Target: DUF86 domain-containing protein from Sphingomonas oligophenolica.

Target sequence: MSSRRVADRLTDVIDNIDAIARYIGTSTFEDYAADRLRKDATERCLERIIEAVVKIGNEQMSVVDPAFPVERARGLGNMLRHAYEEIDEGLIYNVVVDELPRLRAACAAALAS

Starting binder sequence: SSSKEMIRRQLLAVFGGQDIPVEEIFRYDVNDEAAVKSAEELARVLKAEGKYDVEFKKISDDTRELIIRPKKQ

This is the structural model for those sequences.
């Protein structure tokens, strides 16, 4: 994959993380859990993040974030397509609030370099 | 459900940086199509990584276990 295509996919990751941040806003978990539209939009963006990382691939992602497990992300994407109603909303909230910022920072740093 | 637990584990592994430190066992019903597909996918991914021993065990006609153990050093 060319540098421009990798940059486009990194931008996709960042844009979807930022969209989730807008959807969550200052919501508590309780507010989030009660809002079906917000949950659905957040989950779709998370799927798009996974798809973008998978398209970047293991070789390029090892440069961006060596700790990011691309094959596990591919497997997770496959599992979600078969069982999307099995997503733990509490875990999703924790991931998007606590863990996605780290991935965003790695992607942003890669774009700036 | 068992599919939910497997997805939960993979979300933590992908985004939270957590591996399976000891044995994990996911018990599921063969008639739960989502759980079967999730177990097969999880087994495939962990086998490909080469860091885990992965075993399917028959408990009864309808019940299976997916057993995951980190390989010894």
């Amino acid at each position: 994959m060319s540098s421009r295509r990798v940059a486009d996919r990194l931008t996709d990751v960042i844009d979807n993380i930022d969209a989730i941040a807008r959807y969550i806003g200052t919501s508590t978990f309780e507010d989030y859990a009660a809002d079906r539209l917000r949950k659905d939009a957040t989950e779709r963006c998370l799927e798009r993040i996974i798809e973008a990382v998978v398209k970047i691939g293991n070789e390029q992602m090892s440069v961006v974030d060596p700790a990011f497990p691309v094959e596990r992300a591919r497997g997770l994407g496959n599992m979600l397509r078969h069982a999307y109603e099995e997503i733990d909303e509490g875990l999703i909230y924790n991931v998007v609030v606590d863990e996605l910022p780290r991935l965003r920072a790695a992607c942003a740093a890669a774009l700036a370099s | 459900s068992s599919s939910k637990e497997m997805i939960r584990r993979q979300l933590l592994a992908v985004f939270g940086g957590q591996d399976i430190p000891v044995e994990e066992i996911f018990r599921y019903d063969v008639n739960d199509e989502a759980a079967v597909k999730s177990a097969e996918e999880l087994a495939r991914v962990l086998k490909a990584e080469g860091k885990y021993d992965v075993e399917f065990k028959k408990i009864s006609d309808d019940t299976r276990e997916l057993i995951i153990r980190p390989k010894k050093q």

All structures and binding outcomes here were computed, and none was measured in an experiment.

## Mutant 1

The binder mutations A13->Q and Q18->E left predicted binding about the same. Q13 lay against target R72 as alanine had, and E18, like the glutamine before it, only grazed that arginine, forming no salt bridge. The starting design remained the current lead.

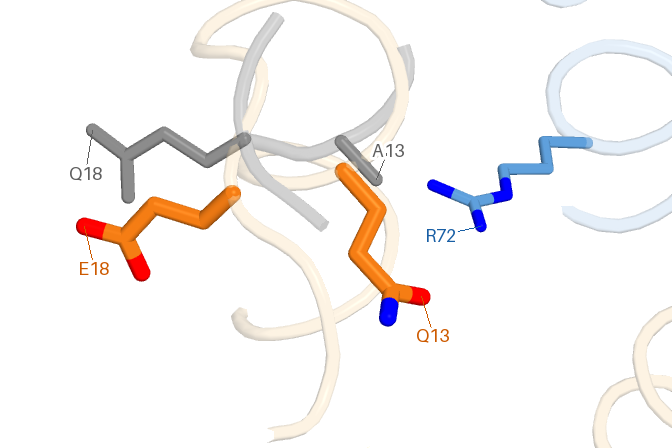
A13->Q and Q18->E near target R72, with old side chains in gray, new ones in orange and target residues in blue. Throughout, dashed lines are the polar contacts of just the one model drawn; only those that persist from model to model count as bonds in the text.

## Mutant 2

With K4->P, A13->T and E49->P, computed binding went down, and the model could not place the binder reliably. K4 had touched target E86 and D88, while A13 and E49 had met target R72, the latter through a salt bridge. Both prolines fell in helices and may have disrupted them.

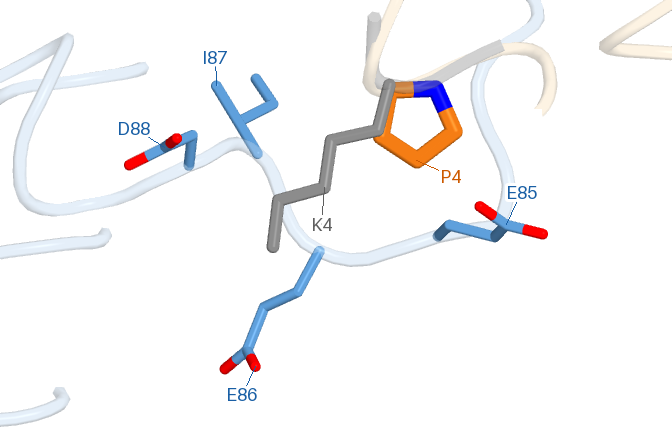
K4->P beside target E85, E86, I87 and D88.

## Mutant 3

L11->I with L12->K came out far ahead in the prediction. In the first helix, I11 kept leucine's contacts with target L76 and L91 but traded target I92 for I87, and K12 still rested against L91. The backbones of binder A13 and Q18 gained hydrogen bonds to target R72. The branched isoleucine may have seated the helix better, though the two mutations were not separated here. Both were carried into the current lead.

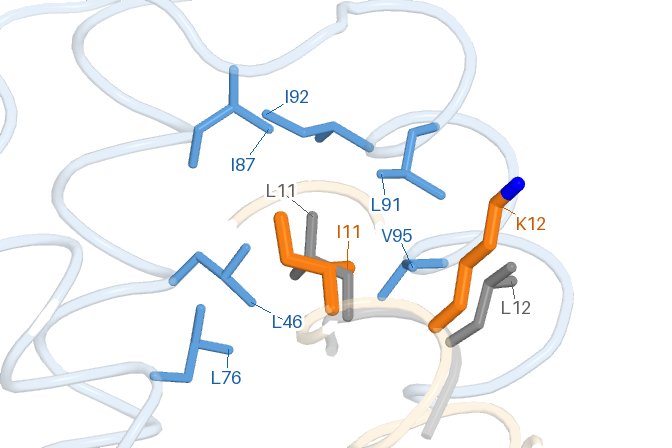
L11->I and L12->K among target L76, I87, L91 and I92.

## Mutant 4

Q10->M, A13->V and K37->G were together predicted to bind worse. M10 added target R72 to its contacts with L76 and M79. V13 lost the backbone hydrogen bond to R72, and G37 gave up lysine's contact with target H82. Valine and glycine also suit helices less well than the residues they replaced, which may have contributed.

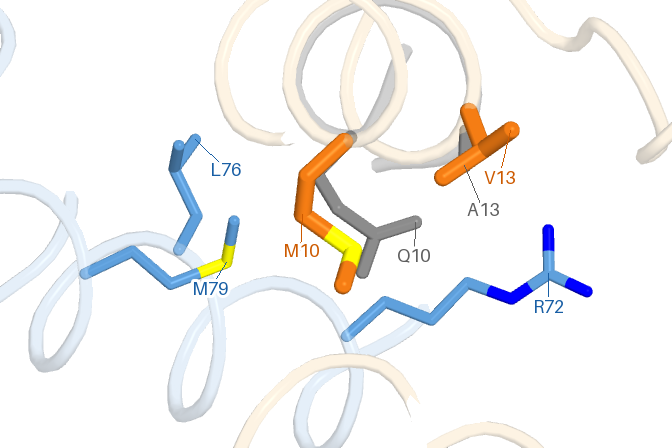
Q10->M and A13->V by target R72, L76 and M79.

## Mutant 5

The pairing of K4->L and V45->I was predicted to be severely damaging. L4 touched target I87 but lacked the backbone hydrogen bond K4 had made to target E85. In the second helix, I45 reached target G75 as well as R72, while binder A13 and Q18 lost their backbone bonds to R72. New nonpolar contacts apparently did not make up for the lost polar ones.

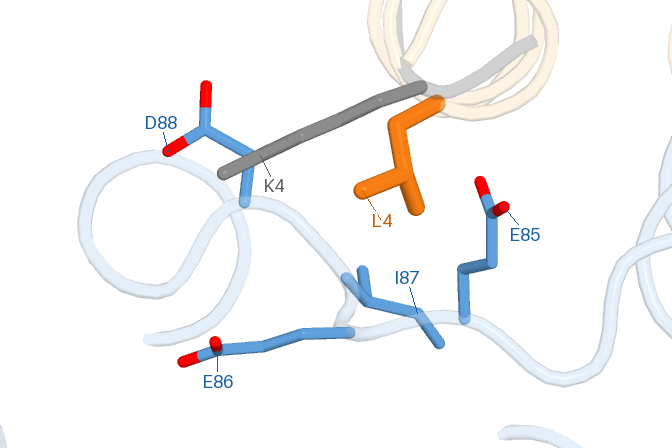
K4->L next to target E85, E86, I87 and D88.

## Mutant 6

Computed binding fell steeply with S1->Q, A13->L and V14->A, and no dependable complex emerged. In the current lead, S1 hydrogen-bonded to target E85, A13 met target R72, and V14 nestled among target F68, R72, A73 and L76. Alanine may have left that hollow underfilled, but the other mutations could share the blame.

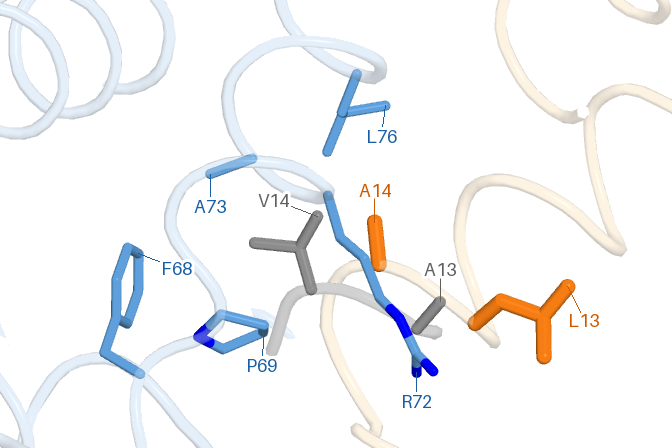
V14->A and A13->L facing target F68, R72, A73 and L76.

## Mutant 7

Q10->M with S38->N was superior by the score. M10 again spanned target R72, L76 and M79, a largely nonpolar surface that plausibly suits a flexible, hydrophobic methionine. N38 touched M79 as serine had, and the hydrogen bond to target E85 passed from binder S1 to S3. The pair joined the current lead, and the result suggested that M10 was not what had hurt mutant 4.

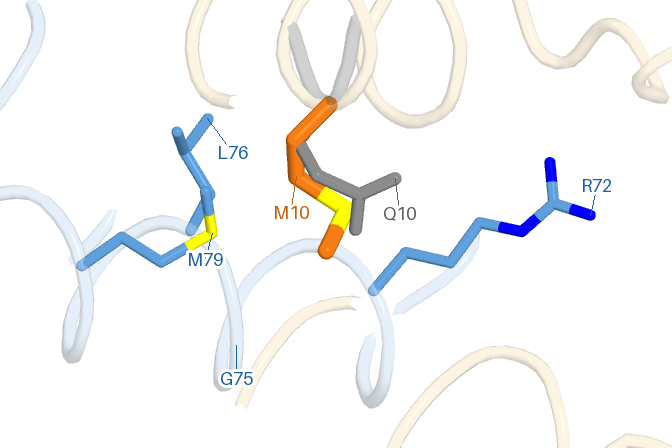
Q10->M alongside target R72, G75, L76 and M79.

## Mutant 8

F15->H and A34->Y put the design far behind in the prediction, with its placement uncertain. F15 had sat among target L46, I50, F68, V95, E99 and L100, whereas A34 only brushed target A83 and E85. A smaller, polar histidine probably suited that mostly hydrophobic pocket poorly, although the bulky tyrosine could also have interfered.

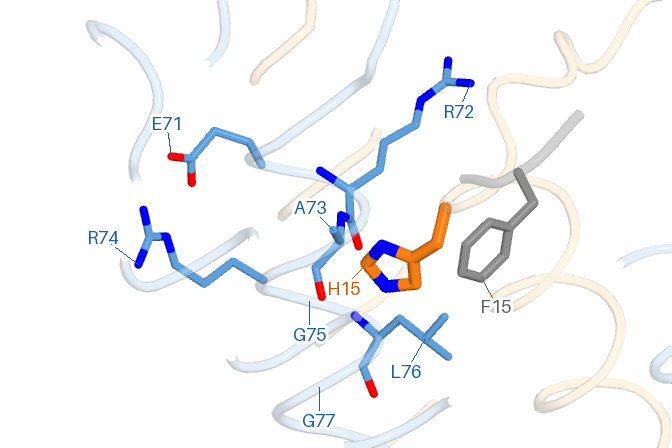
F15->H laid onto the earlier design's pose, with target residues E71 through G77.

## Mutant 9

The mutant carrying V14->L and E49->Q was predicted to bind much worse and had no trustworthy docked position. Leucine may have crowded valine's site between target F68, R72, A73 and L76. Neutral glutamine also could not keep the salt bridge from binder E49 to R72.

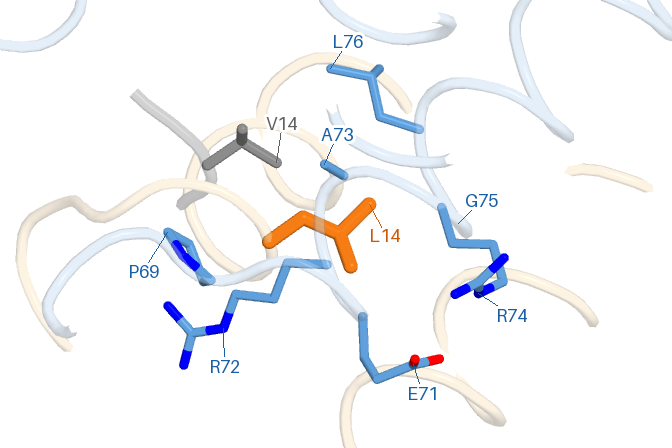
V14->L laid onto the earlier design's pose, near target R72, A73 and L76.

## Mutant 10

M6->F, I7->Y and G16->T were far inferior by the score, and the model did not settle on a binding mode. I7 had contacted target M79, L80 and E85, while M6 and G16 had been at the fringe, near target M79 and E99 respectively. Two adjacent aromatic rings may have been hard to accommodate, but no contacts were available to confirm it.

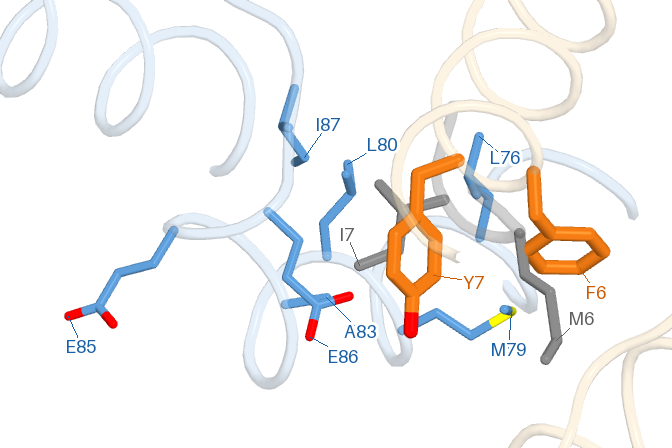
I7->Y and M6->F near target M79, L80, A83 and E85.

## Mutant 11

After N38->S and E49->D, computed binding went down. S38 made only glancing contact with target M79. D49 kept the salt bridge to target R72, but binder Q18 lost its backbone bond to that arginine. The shorter acid may have held R72 in a less useful position.

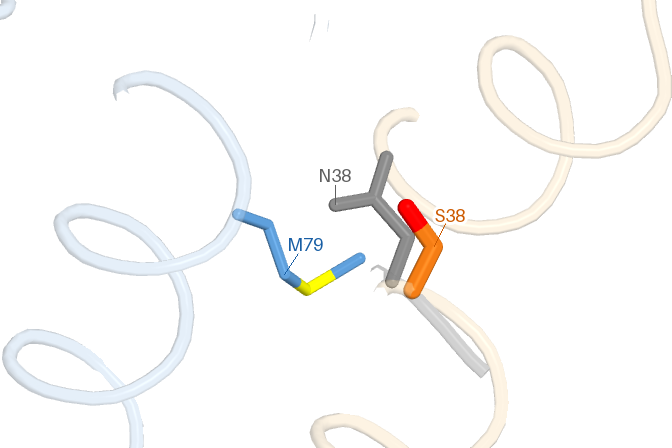
N38->S beside target M79.

## Mutant 12

I11->L with E41->S came out behind in the prediction. Leucine kept target L76 and L91 but lost I87. E41, in the second helix, had lain along target G75, N78 and M79 and hydrogen-bonded to N78, whereas the short serine reached only M79. Either loss could explain the decline.

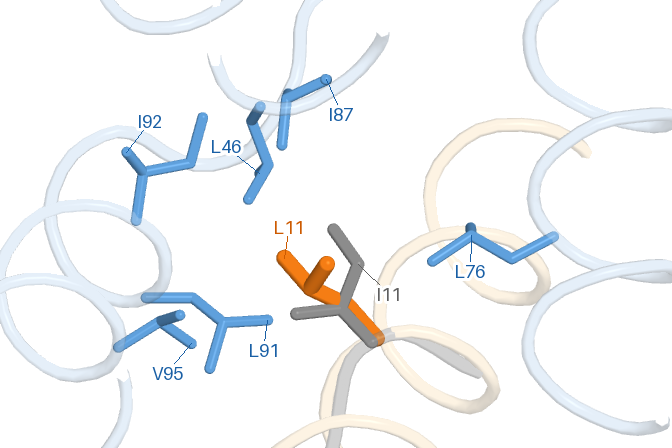
I11->L among target L76, I87, L91 and I92.

## Mutant 13

A13->S and D19->E were predicted to be tolerated, with little change either way. S13 preserved both the contact and the backbone hydrogen bond with target R72, and E19 maintained the loop's salt bridge to it. Neither mutation was carried forward.

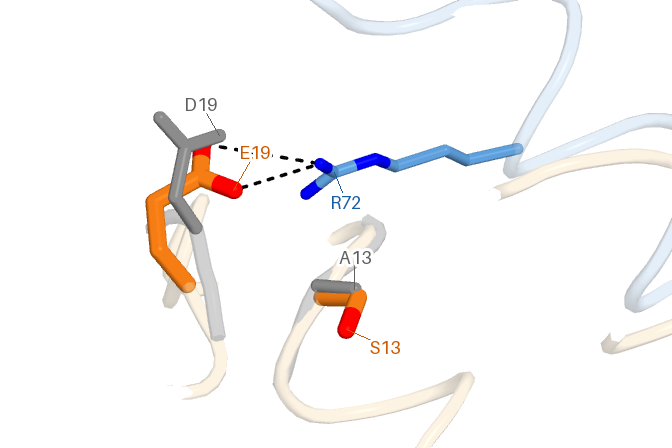
A13->S and D19->E around target R72.

## Mutant 14

Computed binding dropped sharply with I7->W, K12->L and D19->H. W7 spread over target L76, M79, L80, A83 and I87, and L12 touched target L91 as lysine had. However, H19 no longer held target R72, and the salt bridge from binder R8 to target D88 disappeared. Tryptophan's wider footprint seemingly could not offset losing those charge pairs.

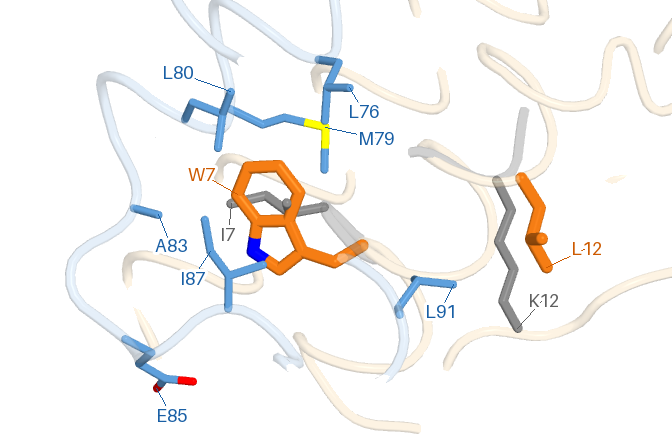
I7->W and K12->L against target L76, M79, L80, I87 and L91.

## Mutant 15

Combining I11->P, E41->D and Y52->F was predicted to be highly damaging and left the complex poorly defined. Proline probably distorted the first helix where I11 had met target L76, I87 and L91. Aspartate shortened the side chain that had bonded to target N78, while Y52 had been only marginally in contact with target R72.

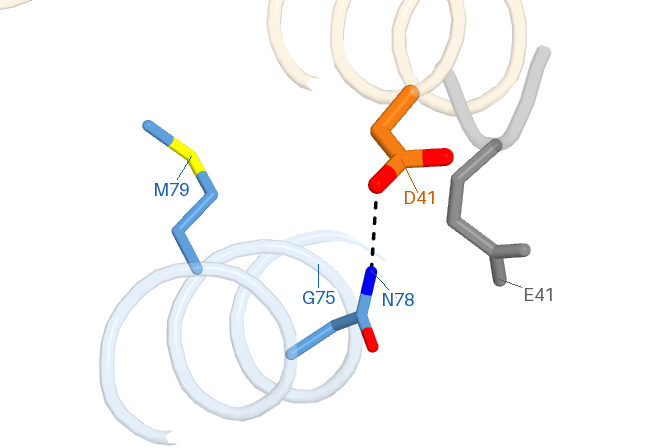
E41->D near target G75, N78 and M79.

## Mutant 16

G16->V, N38->S and V54->I were predicted to be advantageous. V16 leaned against target E99, which glycine had only skimmed, while binder F15 lost that contact. S38 touched target M79 as asparagine had, and strand position 54 stayed clear of the target. Valine's added surface may have helped, but the contacts did not single out a cause. All three entered the current lead. Doing well without N38 also hinted that M10 had mattered more in mutant 7, and D49 in mutant 11.

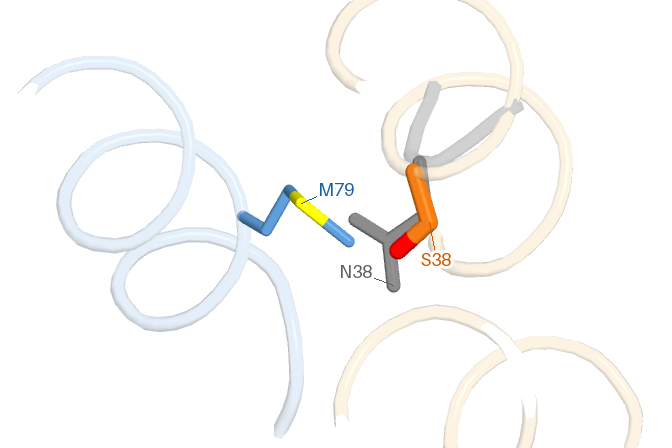
N38->S next to target M79.

## Mutant 17

With A13->P and S38->G, the design fell far behind in the prediction and could not be positioned with confidence. A13 had hydrogen-bonded through its backbone to target R72, and S38 had touched target M79. Proline and glycine could each have destabilized a helix that faces the target.

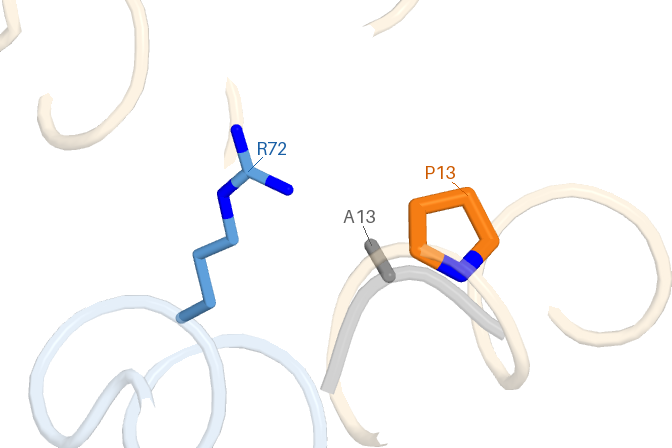
A13->P beside target R72.

## Mutant 18

I7->F, A34->T and E41->Q proved inferior by the score. F7 added target A83 and E86 to its contacts with M79 and L80, T34 settled against A83, and Q41 kept the hydrogen bond to target N78. Binder S1 lost its bond to target E85, and I11 lost target I87, perhaps because the larger ring shifted the helix.

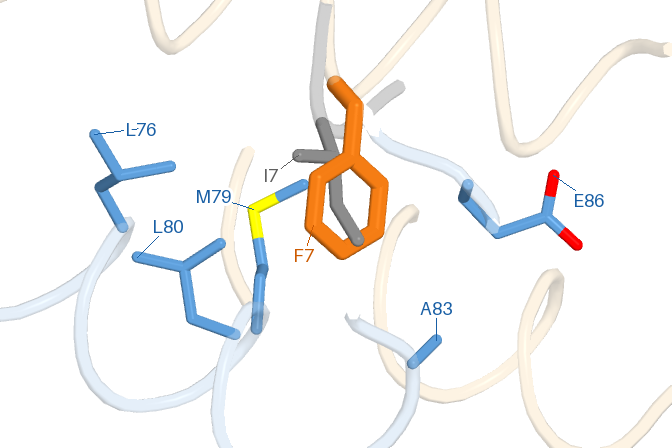
I7->F among target L76, M79, L80, A83 and E86.

## The final design

Mutant 16 was the best overall, predicted to bind far better than the start and with a confidently modelled interface. It differed from the start by Q10->M, L11->I, L12->K, G16->V and V54->I.

Final binder sequence: SSSKEMIRRMIKAVFVGQDIPVEEIFRYDVNDEAAVKSAEELARVLKAEGKYDIEFKKISDDTRELIIRPKKQ

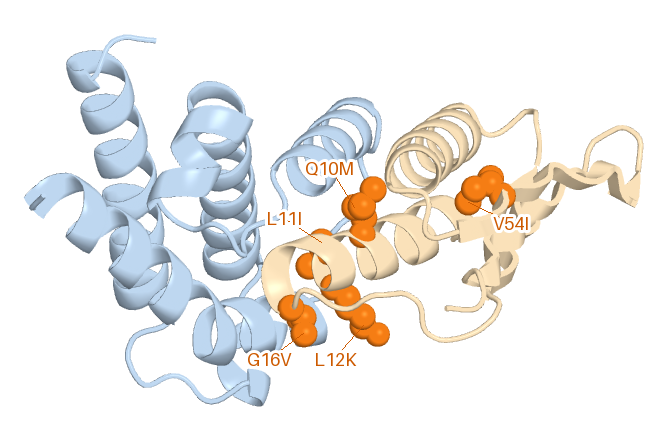
The final complex, with the target in pale blue, the binder in pale orange and side chains that differ from the start as orange spheres.

## What the predictions favor

The predictions favored a hydrophobic face on the binder's first helix, with closely fitting side chains. I7 and M10 covered target L76, M79 and L80 between them, and I11 reached target L76, I87 and L91. V14 sat by target F68 and A73, and F15 filled the pocket lined by target L46, I50, F68, V95 and L100. At the edges, K12 met target L91 and V16 met target E99.

Polar contacts centred on target R72, which formed salt bridges with binder D19 and E49 and hydrogen bonds with the backbones of A13 and Q18. Position 19 accepted either acid, position 49 did best with glutamate, and position 13 tolerated serine or glutamine as well as alanine. Binder E41 bonded to target N78, R8 paired with target D88, and S1 and the K4 backbone held target E85.

The predictions disfavored designs with proline or new glycines in the helices, aromatic rings at position 7, a resized V14, a polar residue at 15, a shortened E41, or fewer acids around target R72. Each of these came alongside other mutations, so their individual costs remained inferences.